Side-chain edits in a minibinder against a bacterial acetyltransferase

The starting design is a helical minibinder of 93 residues that lies across strands and loops of its target, [ribosomal protein bS18]-alanine N-acetyltransferase from Clostridiaceae. Every structure and change in binding described here is predicted, not measured.

Target sequence: MDNITICKMQEVHVEDVYKISKDSFPMPWSKEELIKEVYRNKSCNLVALKDNKVIGFVQSWFFIDEADIINIAVNKKFRNNKIGHKLLIAVLENLKKSNIDTVFLEVRISNHQAEKLYKSVGFKVLYIRENYYMDGEDAYLMVLDIKNKNF

Starting design: MTEEEKEVKKYLKKRAKTLYKLLLEEEDPDMLLFYATQFVRVAGQKSLREEFKEERKEIKERIKEKLGKEYGDSPEYKLFEKVVKQDDEKEKQ

On the binder's first helix, Lys14 and Arg15 face an acidic target patch of Asp65, Glu66 and Asp68. On its second, Phe34 rests against target Trp61, Asp68 and Ile70. Binder Asp28 and Asp30 pair with target Lys36 and Arg40, while the fourth helix hydrogen-bonds to the target loop around Asn131. This design is the first baseline, and edits carry forward only when a mutant improves on the baseline and replaces it.

The first mutant, T18H, raises predicted affinity and becomes the baseline. Binder Thr18, on the first helix, touches target Glu66, whereas histidine reaches Phe63 and Ile64. Its ring probably covers these nonpolar side chains better, outweighing the lost salt bridge between binder Lys14 and target Glu66.

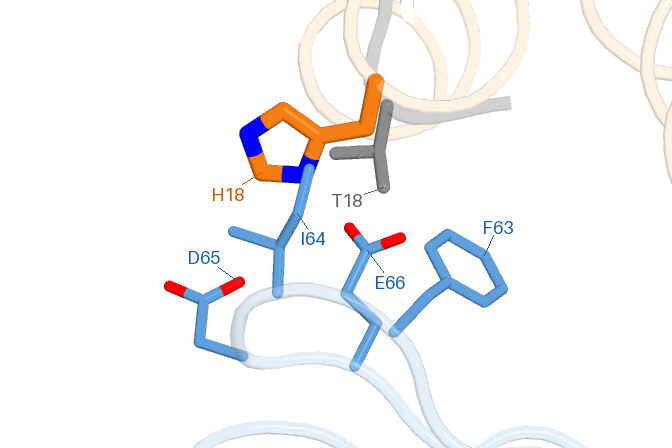
T18H, with the old side chain gray, the new one orange, and target Phe63, Ile64, Asp65 and Glu66 blue. In every panel, a dashed line is a polar contact in that particular model; a bond that most other predictions lack is treated as absent in the text.

With R15N, the design is far less likely to bind, by the model. Binder Arg15 forms salt bridges with target Glu66 and Asp68 and lies against Phe104. The mutant cannot be placed reliably, but short, neutral asparagine plausibly supplies neither the charge pairing nor the packing.

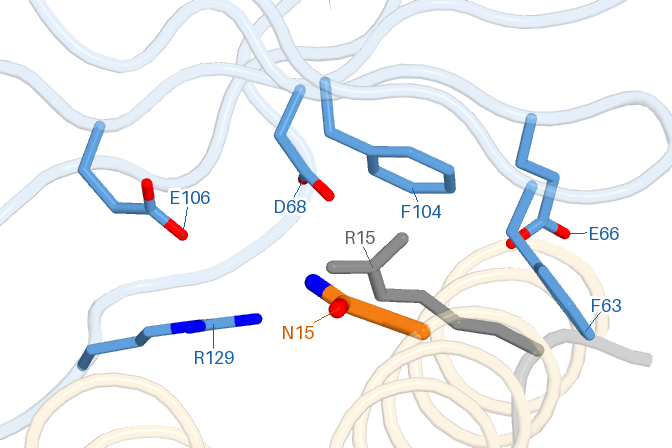
R15N near target Phe63, Glu66, Asp68, Phe104, Glu106 and Arg129.

Y11L leaves predicted affinity about level. Binder Tyr11, on the first helix, covers target Leu126 and Val143 and hydrogen-bonds to Asp145. Leucine loses Asp145 but keeps the nonpolar pair and adds Phe104, suggesting that hydrophobic coverage matters more here than the hydroxyl.

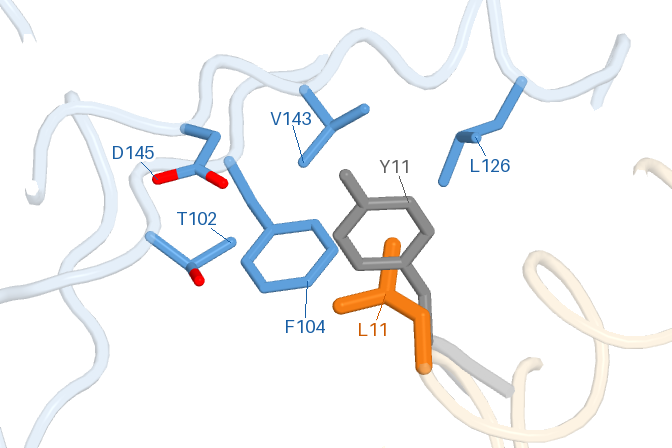
Y11L beside target Thr102, Phe104, Leu126, Val143 and Asp145.

When K14H and F34L are combined, predicted affinity falls steeply. In the baseline, binder Lys14 pairs with target Asp65, and binder Phe34 sits on the target's strands. The mutant has no dependable modelled placement, and this comparison alone cannot divide the blame.

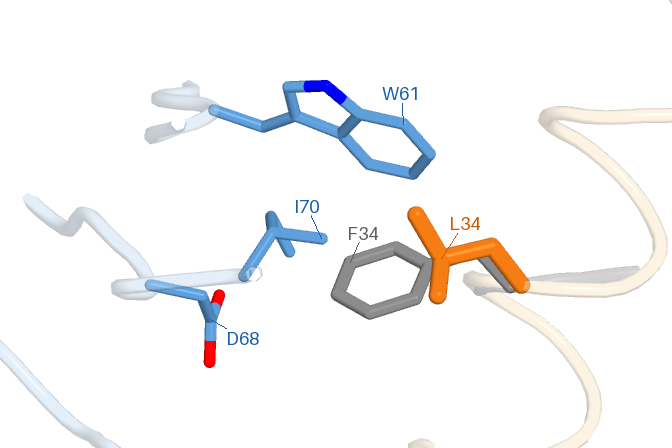
F34L in the double mutant, laid onto the baseline's pose, with target Trp61, Asp68 and Ile70.

F34L alone also makes binding far less likely, by the model. The binder's phenylalanine spans target Trp61, Asp68 and Ile70, but leucine reaches only Trp61. A broad, flat ring seems to suit this surface, and its loss could account for the preceding result.

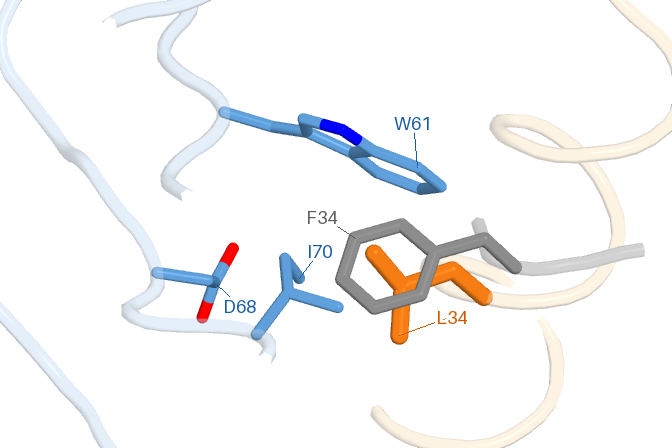
F34L against target Trp61, Asp68 and Ile70.

Predicted affinity rises with L22A, which joins T18H in the baseline. Both leucine and alanine at this first-helix position touch target Phe63, and binder Asp30 gains packing against target Arg40. A smaller side chain may let the helices settle more comfortably, though the contacts do not establish the cause.

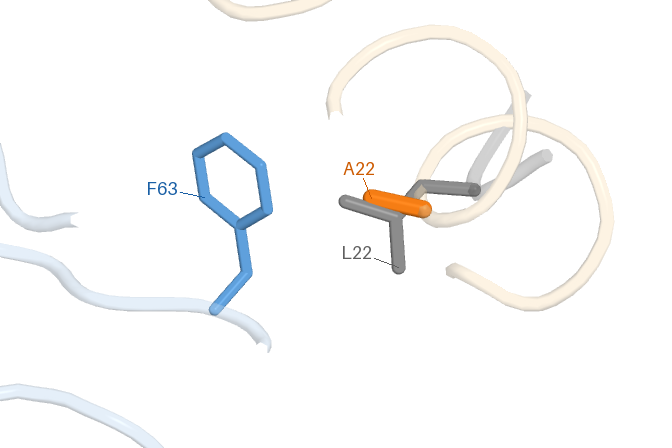
L22A next to target Phe63.

Q86N makes little difference to predicted binding. Binder Gln86, on the fourth helix, only grazes target Asn131 in this baseline, and the shorter asparagine holds no lasting contact. There is apparently little to lose.

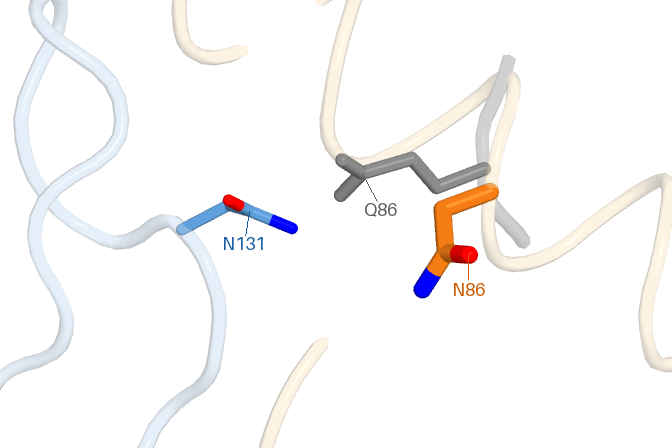
Q86N near target Asn131.

The R15L mutant is less likely to bind, by the model. Leucine preserves the binder's contact with target Phe104 but gives up the salt bridges to Glu66 and Asp68. It also removes a positive charge near target Arg129, which is seemingly too little compensation.

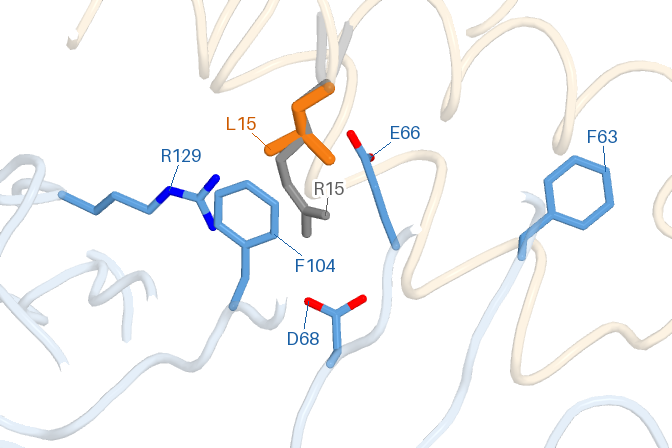
R15L among target Phe63, Glu66, Asp68, Phe104 and Arg129.

Pairing R15M with Q86I lowers predicted affinity. Binder Met15 keeps target Phe104 without the salt bridges, and binder Ile86 finds no stable partner. Binder Lys82 also loses its hydrogen bond to the backbone of target Tyr133. The resemblance to R15L points toward position 15, but neither edit is isolated.

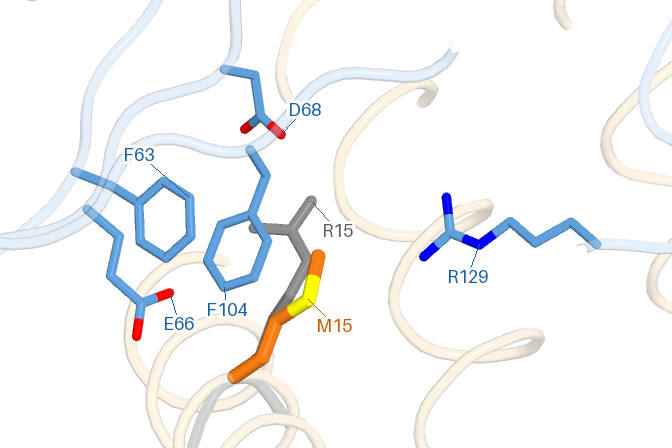
R15M with target Phe63, Glu66, Asp68, Phe104 and Arg129.

After K82R, predicted affinity holds steady. Binder Lys82, on the fourth helix, hydrogen-bonds to target Asn131 and the backbone of Tyr133. Arginine bonds to the backbone of both and leans on Met134, so either long hydrogen-bond donor appears to serve this target loop.

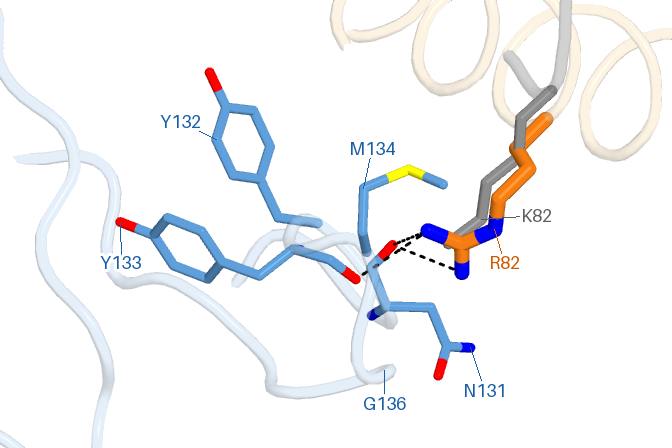
K82R alongside target Asn131, Tyr132, Tyr133, Met134 and Gly136.

R15I together with L19Y brings a large fall in predicted affinity. Binder Ile15 retains only target Phe104. One helical turn away, binder Leu19 touches target Phe63, whereas tyrosine hydrogen-bonds to Asp68. Despite some new packing elsewhere, the bridge from binder Lys14 to target Asp65 disappears too. Losing charge pairing across the acidic patch may explain the fall, though the edits' shares are unknown.

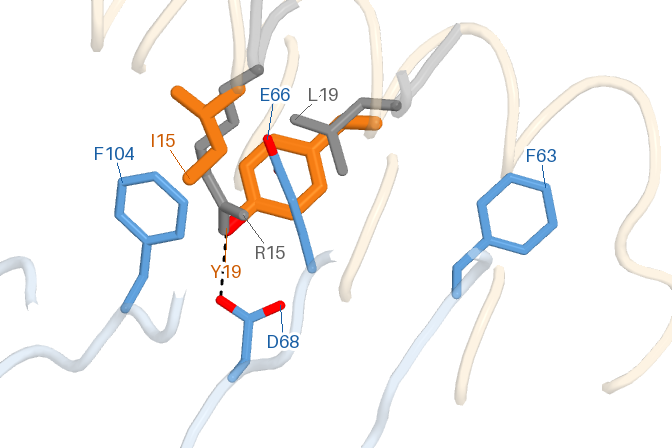
R15I and L19Y facing target Phe63, Glu66, Asp68 and Phe104.

The R15W mutant is about as likely to bind as the baseline, by the model. Tryptophan forfeits arginine's salt bridges but lies against both target Phe104 and Leu141, while binder Gln38 picks up a hydrogen bond to target Asp68. Broader packing and a substitute polar partner may therefore stand in for the charge. The baseline keeps arginine.

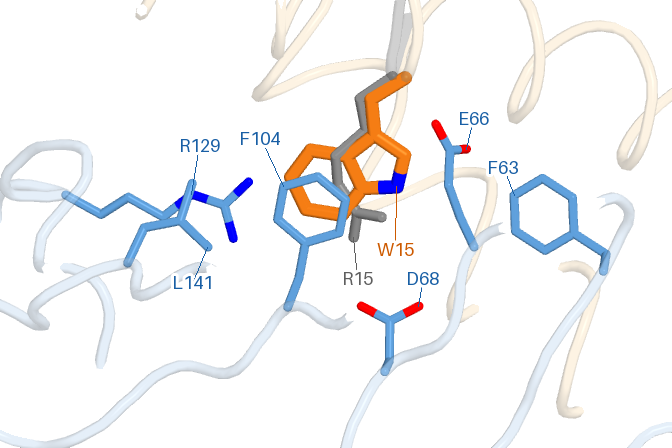
R15W amid target Phe63, Glu66, Asp68, Phe104, Arg129 and Leu141.

On its own, K14H scarcely moves predicted affinity. The binder exchanges a salt bridge with target Asp65 for a hydrogen bond to Glu66, apparently a fair trade. This supports F34L as the damaging edit in their earlier pairing.

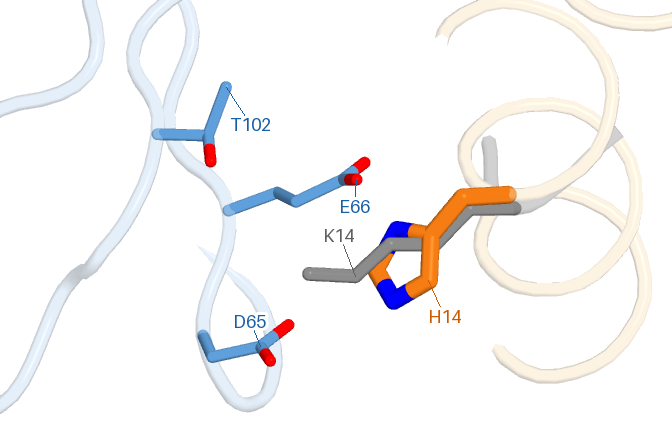
K14H near target Asp65, Glu66 and Thr102.

D30W produces no clear change in predicted binding. Binder Asp30, on the second helix, bridges to target Lys36 and Arg40, while tryptophan instead touches and hydrogen-bonds to Glu33. That contact, with rearranged packing around target Phe63, may offset the lost bridges.

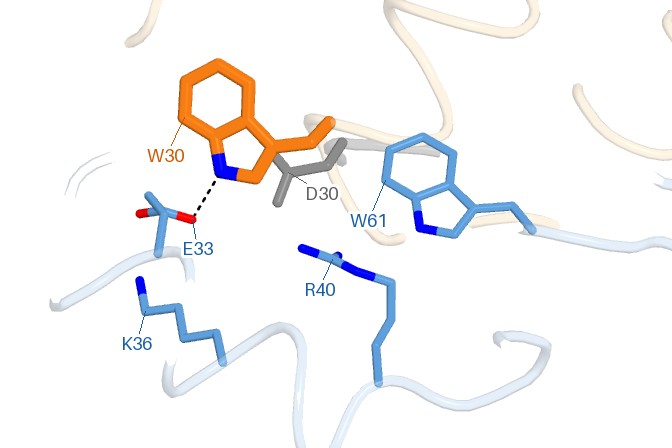
D30W beside target Glu33, Lys36, Arg40 and Trp61.

With M31R and R41D, the design is more likely to bind, by the model, and both second-helix edits enter the baseline. Binder Arg31 keeps methionine's packing against target Arg40, Lys42 and Trp61 and adds hydrogen bonds to the backbone of Lys42 and Phe62, despite the nearby lysine's like charge. Binder Arg41 lies against target Tyr132, whereas aspartate hydrogen-bonds to Tyr127 and forms a salt bridge with Arg129. Both edits add plausible polar interactions, so neither can take sole credit.

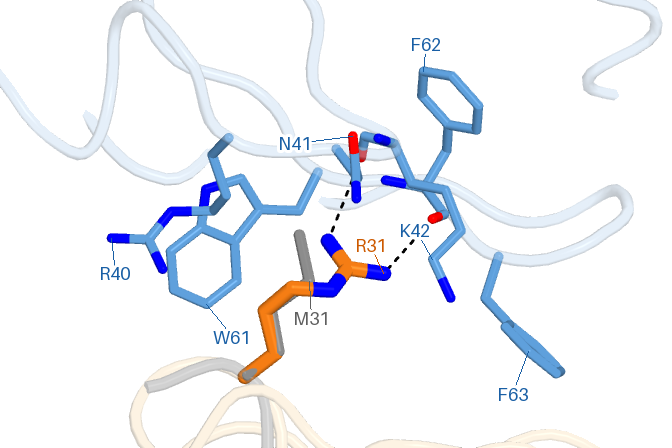
M31R with target Arg40, Asn41, Lys42, Trp61, Phe62 and Phe63.

Predicted affinity stays much the same with D28K. Asp28, in a binder loop, pairs with target Arg40, which lysine hardly reaches. Binder Asp30 also loses its bridge to target Lys36, but binder Arg31 gains hydrogen bonds to target Ser43 and the backbone of Asn41, perhaps balancing the losses.

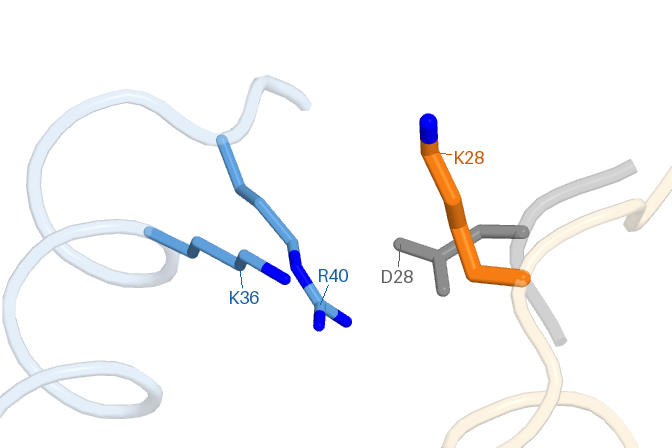
D28K near target Lys36 and Arg40.

The best design overall carries T18H, L22A, M31R and R41D, and by the model it is far more likely to bind than the start.

Final design: MTEEEKEVKKYLKKRAKHLYKALLEEEDPDRLLFYATQFVDVAGQKSLREEFKEERKEIKERIKEKLGKEYGDSPEYKLFEKVVKQDDEKEKQ

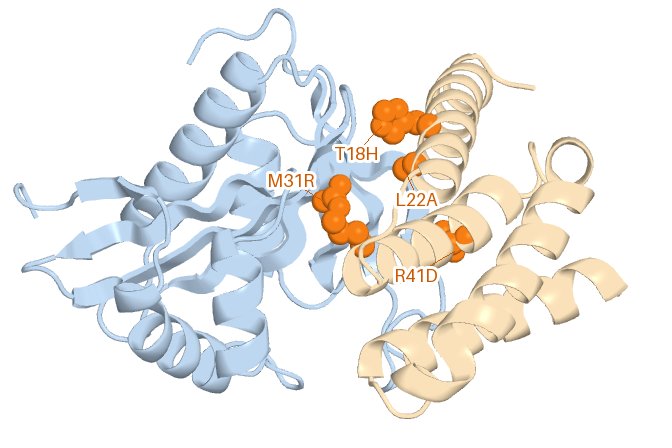
The whole final complex, with the target pale blue, the binder pale orange, and side chains that differ from the start as orange spheres.

For this target, the predictions favor a binder anchored at positions 34 and 15. Phenylalanine at 34 spans the target's strand surface around Trp61 and Ile70. Arginine at 15 joins packing against target Phe104 to salt bridges with Glu66 and Asp68, and tryptophan does about as well. Around target Phe63, the preferred binder residues are histidine at 18 and a small alanine at 22. Binder Arg31 and Asp41 are favored as a pair, one donating hydrogen bonds to the target backbone and the other complementing target Arg129.

Binder position 11 accepts either hydrophobic side chain tried, 82 accepts either long basic one, and 14, 28, 30 and 86 tolerate their single edits. The predictions argue against shrinking binder Phe34 to leucine, or replacing binder Arg15 with a short polar or aliphatic side chain that surrenders the salt bridges without broadening the packing.